The iron-binding zinc finger CDGSH type domain-containing protein offers an antibody a site made of short strands and loops, rich in charged and small polar side chains. Such groups are well served by water, so a binder that covers them has to make up for the solvent it displaces. All effects on binding described here, like the structures behind them, came from computer prediction and were not measured at the bench.

The target sequence: MSKVQIKVMDNGSFRVTGDVELIDADGNKFETKPTFSLCRCGQSQKMPFCDGNHKGKFDSCVRAAKILDEQ

The starting antibody Fv: VH: QVQLQESGAGLVKPSETLSLTCGVAGGSISGQLWSWIRQPPGKGLEWIGEIYNSRLTSYNPSLKSRVTISVDTSKSQFSLKLSSVTAADTAVYYCARIDTEESFGDPFDYWGQGTLVTVSS VL: DIQMTQSPSILSASVGDRVTITCRASQSTASQLAWYQQKPGKAPTLVIYDADDLASGVPSRFSGTESGTEFTLTISSLQPDDFATYYCQQSFEYPYTFGQGTKLEIK

Here is the predicted structure of the unmutated complex.
């Protein structure tokens, strides 16, 4: 059965899919859907949720550190 | 590629339950969001609801008391039941998938062909 | 609920024309706006997602724009294959809602 997935979108959001609780610093829950997008660029007017403000102004392509085969 | 196909009875009597199944081929049914959408003849589209992981359902409030969406992972199918139907429930019913790979929103990237369900005596 | 209002309801145009279809949301959609094309007897197909991103396989003559709560779908040079009904859809909050549709007809 699936784990929660958080996809780091190129030049964009964190896309979260799965059964998760998103909580604020006081432990209060945000209302969330089974899938949603979190701001990565810091410019959203709907924080913590993405609102598209990353488009054309956010340059970030992140790849996980590879665990290369130790051949 | 993912392929979706609706099946079920095309004629339902008033006050009975409309029951449809969507077969999913070419991909895993687990870990994806699946939706039902309907379109009355000659009219626009109405979102019915969605399901994730066989248990997380969200329904249009206009239909919530009458709708059940469920998943059968062993058959790669998800289903719609709409109880207490009237003539107003006559529509083409579509199953669809939400794209979580390209979009930061929830567009429907794959649709079934649609099946007409008529509510009539 | 976010109401989606499209205009015009019917648009008559000729092959080669530039056309624009408008969708207005009653409140912010956080750019979570899609456009669909639907031909008679067929399922809708995705044209634009995230307000202005072109879906895979869709010709580059289609484009989307956003200004506040107003969205446009533009076809820069109409082809015969483009005559269809177009719907906008928001996915920012439940229930997901569609505009009432714009039928694009041959003049």
């Amino acid at each position: 059965m699936s784990k929660v997935q958080i996809k780091v979108m190129d030049n964009g959001s964190f896309r979260v899919t799965g059964d998760v609780e998103l909580i604020d610093a006081d432990g209060n829950k945000f209302e969330t859907k089974p899938t949603f997008s979190l701001c990565r660029c810091g410019q959203s007017q709907k924080m913590p949720f993405c609102d598209g403000n990353h488009k054309g102004k956010f340059d970030s392509c992140v790849r996980a550190a590879k665990i290369l085969d130790e051949q | 590629q993912v392929q979706l196909q609706e099946s079920g009875a095309g004629l339902v009597k008033p006050s009975e339950t409309l029951s449809l199944t969507c077969g999913v081929a070419g991909g895993s049914i687990s870990g994806q969001l699946w939706s039902w959408i309907r379109q009355p003849p000659g009219k626009g589209l109405e979102w019915i609801g969605e399901i994730y992981n066989s248990r997380l359902t969200s329904y249009n409030p206009s239909l919530k008391s009458r709708v059940t969406i469920s998943v059968d992972t062993s058959k790669s199918q998800f289903s719609l039941k709409l109880s207490s139907v009237t003539a107003a429930d006559t529509a083409v019913y579509y199953c669809a998938r939400i794209d979580t790979e390209e979009s930061f929103g929830d567009p429907f990237d794959y649709w079934g062909q649609g099946t007409l369900v008529t509510v009539s005596s | 609920d976010i109401q989606m209002t499209q205009s015009p309801s019917i648009l008559s145009a000729s092959v080669g024309d530039r056309v624009t279809i408008t969708c207005r949301a009653s409140q912010s959609t956080a750019s979570q706006l899609a456009w669909y094309q639907q031909k008679p007897g067929k399922a809708p197909t995705l044209v634009i997602y995230d307000a202005d991103d072109l879906a895979s396989g869709v010709p580059s003559r289609f484009s989307g724009t956003e200004s506040g709560t107003e969205f446009t779908l533009t076809i820069s040079s109409l082809q015969p294959d483009d005559f269809a009904t177009y719907y906008c859809q928001q996915s920012f909050e439940y229930p997901y809602t569609f505009g009432q549709g714009t039928k694009l007809e041959i003049k």

Heavy and light chain residues carry the prefixes H: and L:, and target residues have no prefix. Numbering runs sequentially along each chain instead of following an antibody scheme. Each round was built on the running best and compared with it.

## Round 1: L:D50->R

The substitution L:D50->R, in CDR-L2, was predicted to weaken binding. The aspartate had made a backbone hydrogen bond to K55, while its neighbours L:D52 and L:D53 formed salt bridges with the same lysine. The variant could not be placed reliably on the target, so the arginine's contacts are unknown. A positive charge in this acidic cluster plausibly made it less hospitable to K55. The starting design remained the running best.

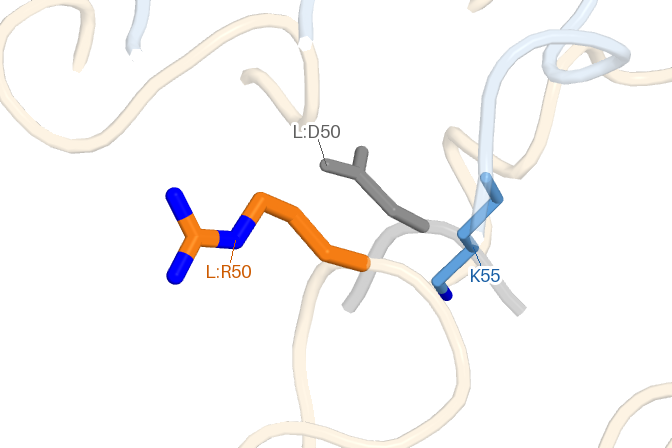
L:D50->R beside K55, with the old side chain in gray, the new one in orange and the target residue in blue. In every panel, a dashed line is a polar contact in that particular model; a bond that most other predictions lack is treated as absent in the text.

## Round 2: H:D106->T

With H:D106->T in CDR-H3, computed binding stayed about level. The aspartate had formed salt bridges with R15 and K33, whereas threonine only grazed those residues and T35. That the charge could go at so little cost suggests that the salt bridges barely repaid the price of stripping water from the carboxylate. The substitution was not kept.

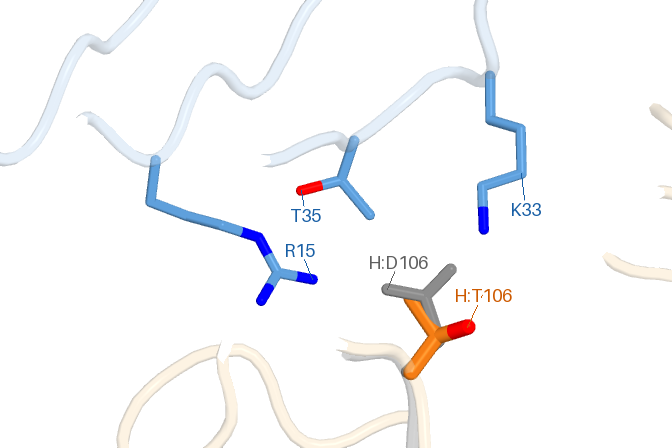
H:D106->T with target residues R15, K33 and T35.

## Round 3: H:L33->V + H:D106->N

Computed binding went up sharply with H:L33->V + H:D106->N. In CDR-H1, leucine had rested against P34 and T35, and the shorter valine retained only T35. At H:106, asparagine exchanged the salt bridges for hydrogen bonds to R15 and the backbone of T35. Nearby, K33 gained a hydrogen bond from the L:F92 backbone and lost those from L:S91 and L:Y96, and H:F104 no longer lay against K55.

An amide can donate hydrogen bonds as well as accept them, which may suit a position facing both an arginine and exposed backbone. Neither substitution was tried alone, however, so the gain belongs to the pair. Both entered the running best.

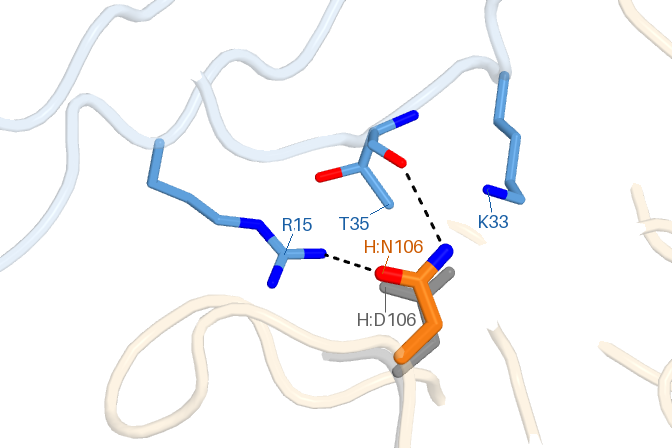
H:D106->N among target residues R15, K33 and T35.

## Round 4: H:F104->N

H:F104->N, in the middle of CDR-H3, lowered computed binding. The phenyl ring had nestled against C50, D51, G52 and H54 of a target loop. Asparagine preserved the backbone hydrogen bonds to R15 and S37 and added a hydrogen bond to S13, but of the loop it held only C50. The H:D99 backbone also gained a bond to R15. These polar additions apparently could not replace the broad face of the ring, and phenylalanine stayed.

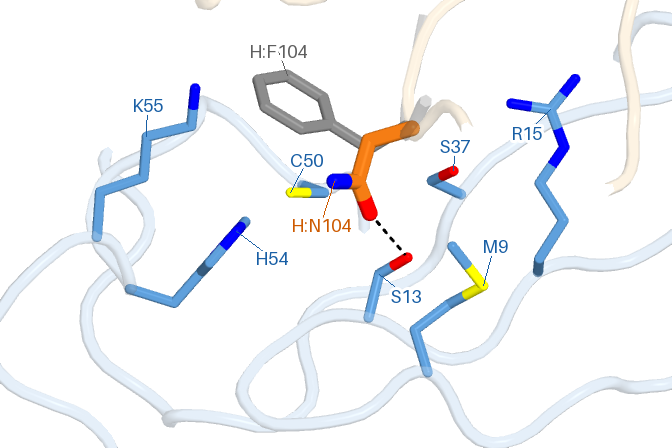
H:F104->N with surrounding target residues, including S13, R15, S37, C50 and H54.

## Round 5: H:G105->W + L:F92->W

Together, H:G105->W + L:F92->W were predicted to weaken binding. In CDR-L3, tryptophan kept the contacts with K33 and K46 and extended to F49. In CDR-H3, H:W105 retained the backbone bond to R15 but took over the surface of C50, D51 and G52 from H:F104, which shifted toward M9 and G12. Competition between neighbouring rings for one patch is a likely explanation, although this round could not separate the substitutions. The pair was set aside.

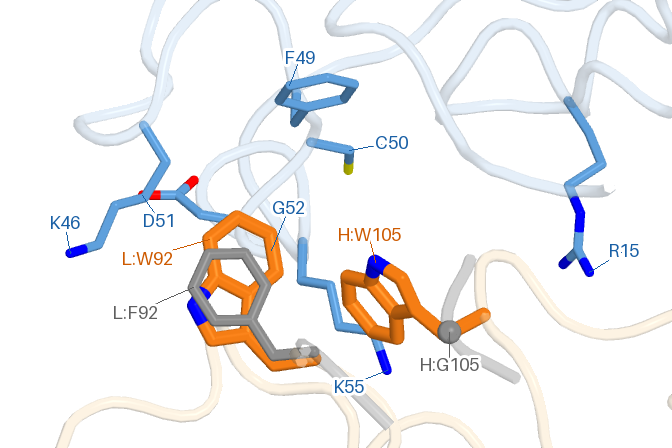
H:G105->W + L:F92->W with target residues including R15, K46, F49, C50, D51 and G52.

## Round 6: H:E102->M

H:E102->M made no appreciable difference to computed binding. Glutamate at this CDR-H3 position had only skimmed M9, and methionine did the same. A hydrophobic side chain generally pays off when it becomes buried, and this one seems to have been too peripheral. Glutamate was retained.

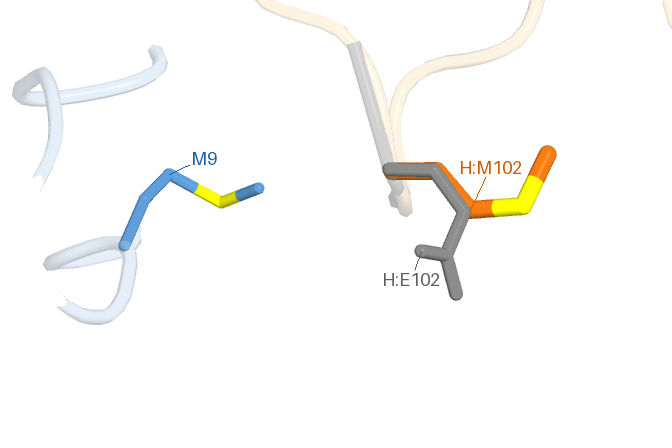
H:E102->M near target residue M9.

## Round 7: H:S30->E + H:F104->I

Computed binding went down with H:S30->E + H:F104->I. The CDR-H1 position made only glancing contact with S2, before and after. Isoleucine at H:104 kept the backbone bonds to R15 and S37 and the packing against C50 and H54, but missed D51 and G52. Read alongside round 4, this suggests that the loop favors a flat ring over hydrophobicity alone, though a cost from the glutamate cannot be excluded. Neither substitution went forward.

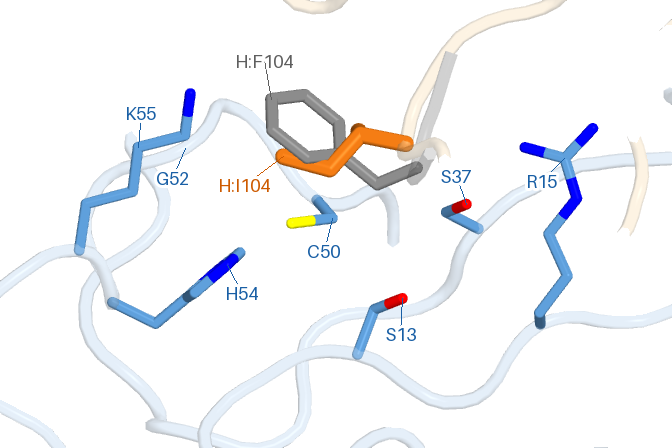
H:F104->I with target residues including R15, S37, C50, G52 and H54.

## Round 8: H:L56->D + H:G105->P

The combination H:L56->D + H:G105->P was predicted to weaken binding greatly. The CDR-H2 leucine had lain against D19 and P34, and the glycine backbone had hydrogen-bonded to R15. No dependable model of the new complex emerged, so any explanation rests on general chemistry. Aspartate would bring a like charge close to D19, while proline would restrict the CDR-H3 backbone and remove its amide hydrogen at that position. Either could have been responsible, and the running best stood.

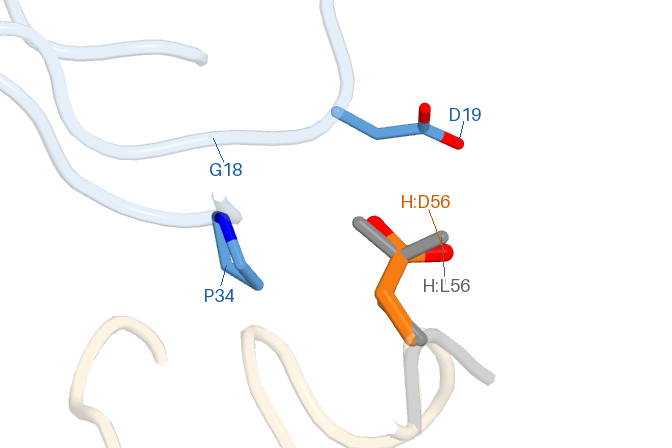
H:L56->D, with the variant laid onto the earlier design's pose, near target residues G18, D19 and P34.

## Round 9: H:S103->K

On its own, H:S103->K sent computed binding steeply down. Serine had contributed a backbone hydrogen bond to R15, whereas lysine hardly met the arginine. The backbone bond from H:E101 to K7 also disappeared, although L:A30 gained contact with K46. A long cationic side chain beside R15 probably unsettled this stretch of CDR-H3, a reminder that backbone contacts can depend on the side chain. Serine remained.

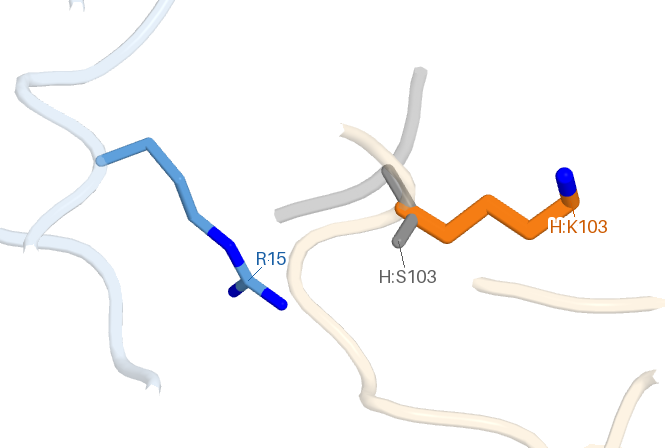
H:S103->K beside target residue R15.

## Round 10: H:N53->D

H:N53->D, in CDR-H2, was predicted to strengthen binding. In the running best, asparagine only brushed S2, near the target's amino terminus. Aspartate hydrogen-bonded to both the side chain and the backbone of that serine. A carboxylate is a stronger acceptor than an amide of nearly the same shape, which may explain its better fit to a hydroxyl and a backbone NH. The variant became the running best.

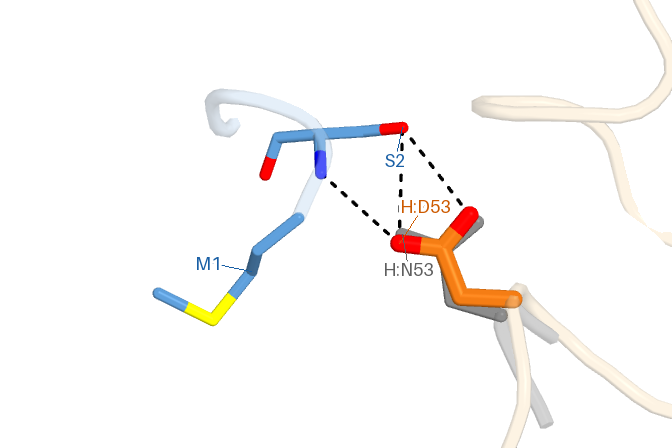
H:N53->D with target residues M1 and S2.

## Round 11: H:G105->S + L:F92->W

With H:G105->S + L:F92->W, computed binding went up. Tryptophan again added F49 to the contacts with K33 and K46, and serine maintained the backbone bond to R15. That arginine gained a backbone bond from H:D99 and lost the one from H:F104, whose ring stayed on its target loop.

The same tryptophan had been part of the unfavorable pair in round 5. The contrast suggests that bulk at H:105 had been the trouble there, but it does not show how much of the present gain came from each substitution. Both were carried forward.

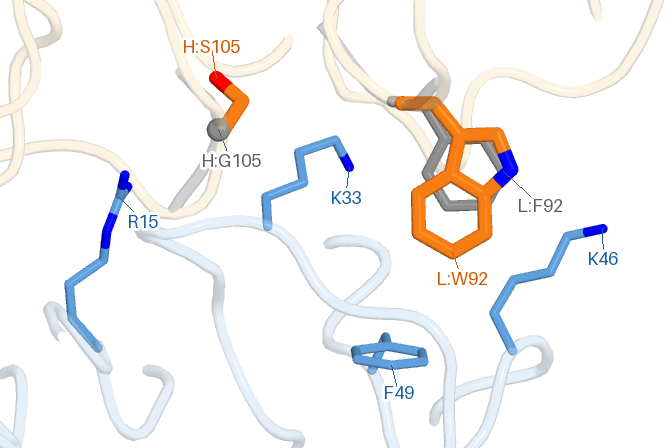
H:G105->S + L:F92->W with target residues R15, K33, K46 and F49.

## Round 12: H:N106->T

H:N106->T was predicted to weaken binding. The hydrogen bonds to R15 and the T35 backbone gave way to marginal contact with R15, K33 and T35, and a restored backbone bond from L:S91 to K33 evidently did not compensate. Threonine had matched aspartate in round 2 but fell short of asparagine here. Although the backgrounds differed, this supports a specific role for the amide, which was kept.

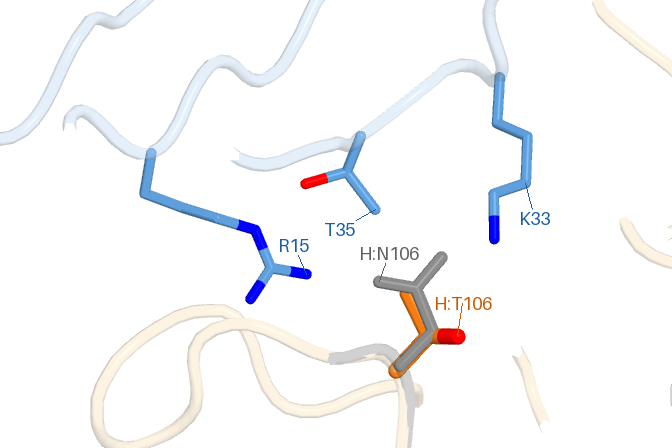
H:N106->T facing target residues R15, K33 and T35.

## Round 13: H:Y52->H + H:T100->A

A large drop in computed binding followed H:Y52->H + H:T100->A. In CDR-H2, histidine still covered G18 and P34 but lacked the tyrosine's reach to T17. In CDR-H3, alanine gave up the threonine's close fit against R15 and T35. The H:R55 salt bridge with D19 was lost too, as were hydrogen bonds from H:G31 to S2 and from H:S103 to R15. Shrinking both side chains may have loosened the surrounding interface, though their separate costs are unknown. Neither was adopted.

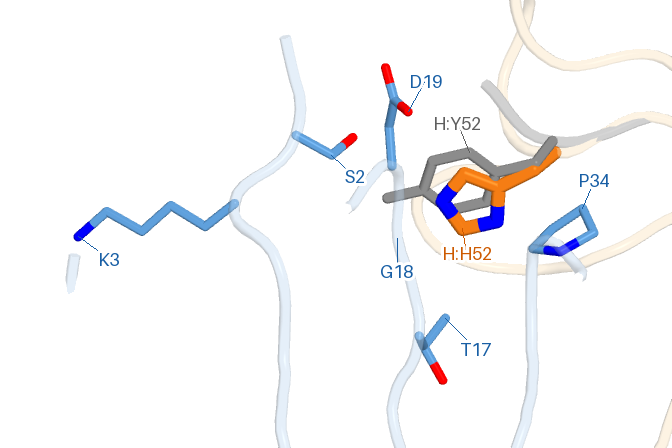
H:Y52->H with target residues including T17, G18, D19 and P34.

## Round 14: H:D53->K + H:S105->E

H:D53->K + H:S105->E was predicted to weaken binding by a wide margin. Lysine still hydrogen-bonded to S2 but lost the aspartate's hold on its backbone. Glutamate kept the backbone bond to R15 without forming a salt bridge. Bonds from H:G31 to S2, and from H:D99 and H:S103 to R15, disappeared, while the H:F104 backbone regained R15. Charge reversal near the amino terminus, a larger charged residue at H:105, or both may have been to blame. The running best was unchanged.

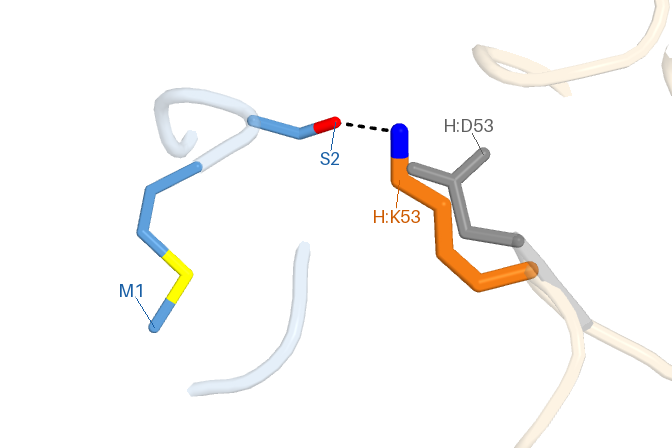
H:D53->K beside target residues M1 and S2.

## Round 15: H:L56->I

Computed binding held roughly steady with H:L56->I. Isoleucine stayed against D19 but lost the leucine's contact with P34. That contact was perhaps dispensable because H:Y52 also covered the proline. Leucine was left in place.

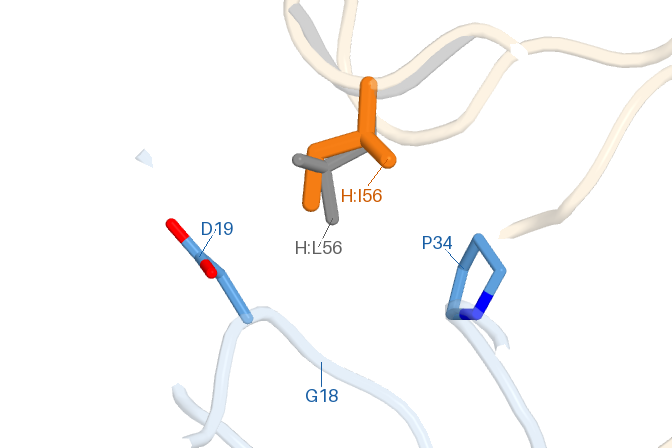
H:L56->I with target residues G18, D19 and P34.

## What the site asks of a binder

The best design overall came from round 11 and was predicted to bind far more strongly than the start, with a confidently modelled interface. It carried H:L33->V + H:N53->D + H:G105->S + H:D106->N + L:F92->W.

Its sequence: VH: QVQLQESGAGLVKPSETLSLTCGVAGGSISGQVWSWIRQPPGKGLEWIGEIYDSRLTSYNPSLKSRVTISVDTSKSQFSLKLSSVTAADTAVYYCARIDTEESFSNPFDYWGQGTLVTVSS VL: DIQMTQSPSILSASVGDRVTITCRASQSTASQLAWYQQKPGKAPTLVIYDADDLASGVPSRFSGTESGTEFTLTISSLQPDDFATYYCQQSWEYPYTFGQGTKLEIK

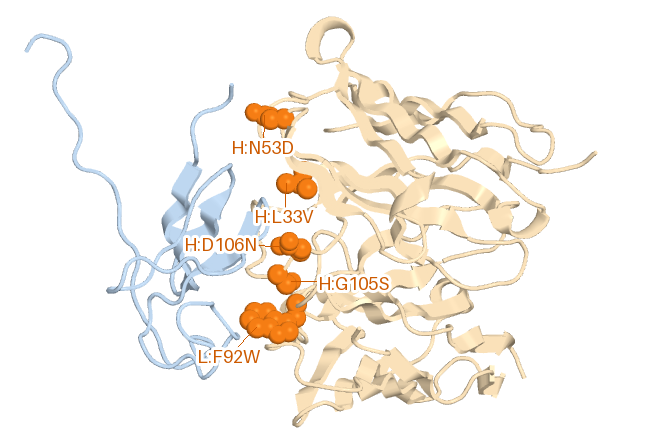
The whole final complex, with the target in pale blue, the binder in pale orange and the side chains that differ from the start as orange spheres.

The predictions favored a CDR-H3 that surrounded R15 with backbone groups and compact, neutral polar side chains: H:T100, H:S103, H:S105 and an amide at H:106 that also reached the T35 backbone. Beside them, they favored an aromatic ring at H:104, spread across C50, D51, G52 and H54.

In CDR-H2, the preferred design offered a carboxylate at H:53 to S2, a tyrosine at H:52 to T17, G18 and P34, and an aliphatic side chain at H:56, while H:V33 of CDR-H1 met T35. Its light chain presented an acidic CDR-L2 to K55 and a large aromatic at L:92 to K46 and F49. The preferences at H:33, H:52, H:100, H:105 and L:92 rest on paired substitutions only.

The predictions argued against positive charge at H:103 or L:50, loss of the ring at H:104, and threonine in place of the H:106 amide. With less certainty, they also disfavored bulk, charge or proline at H:105, lysine at H:53, aspartate at H:56, and smaller side chains at H:52 and H:100.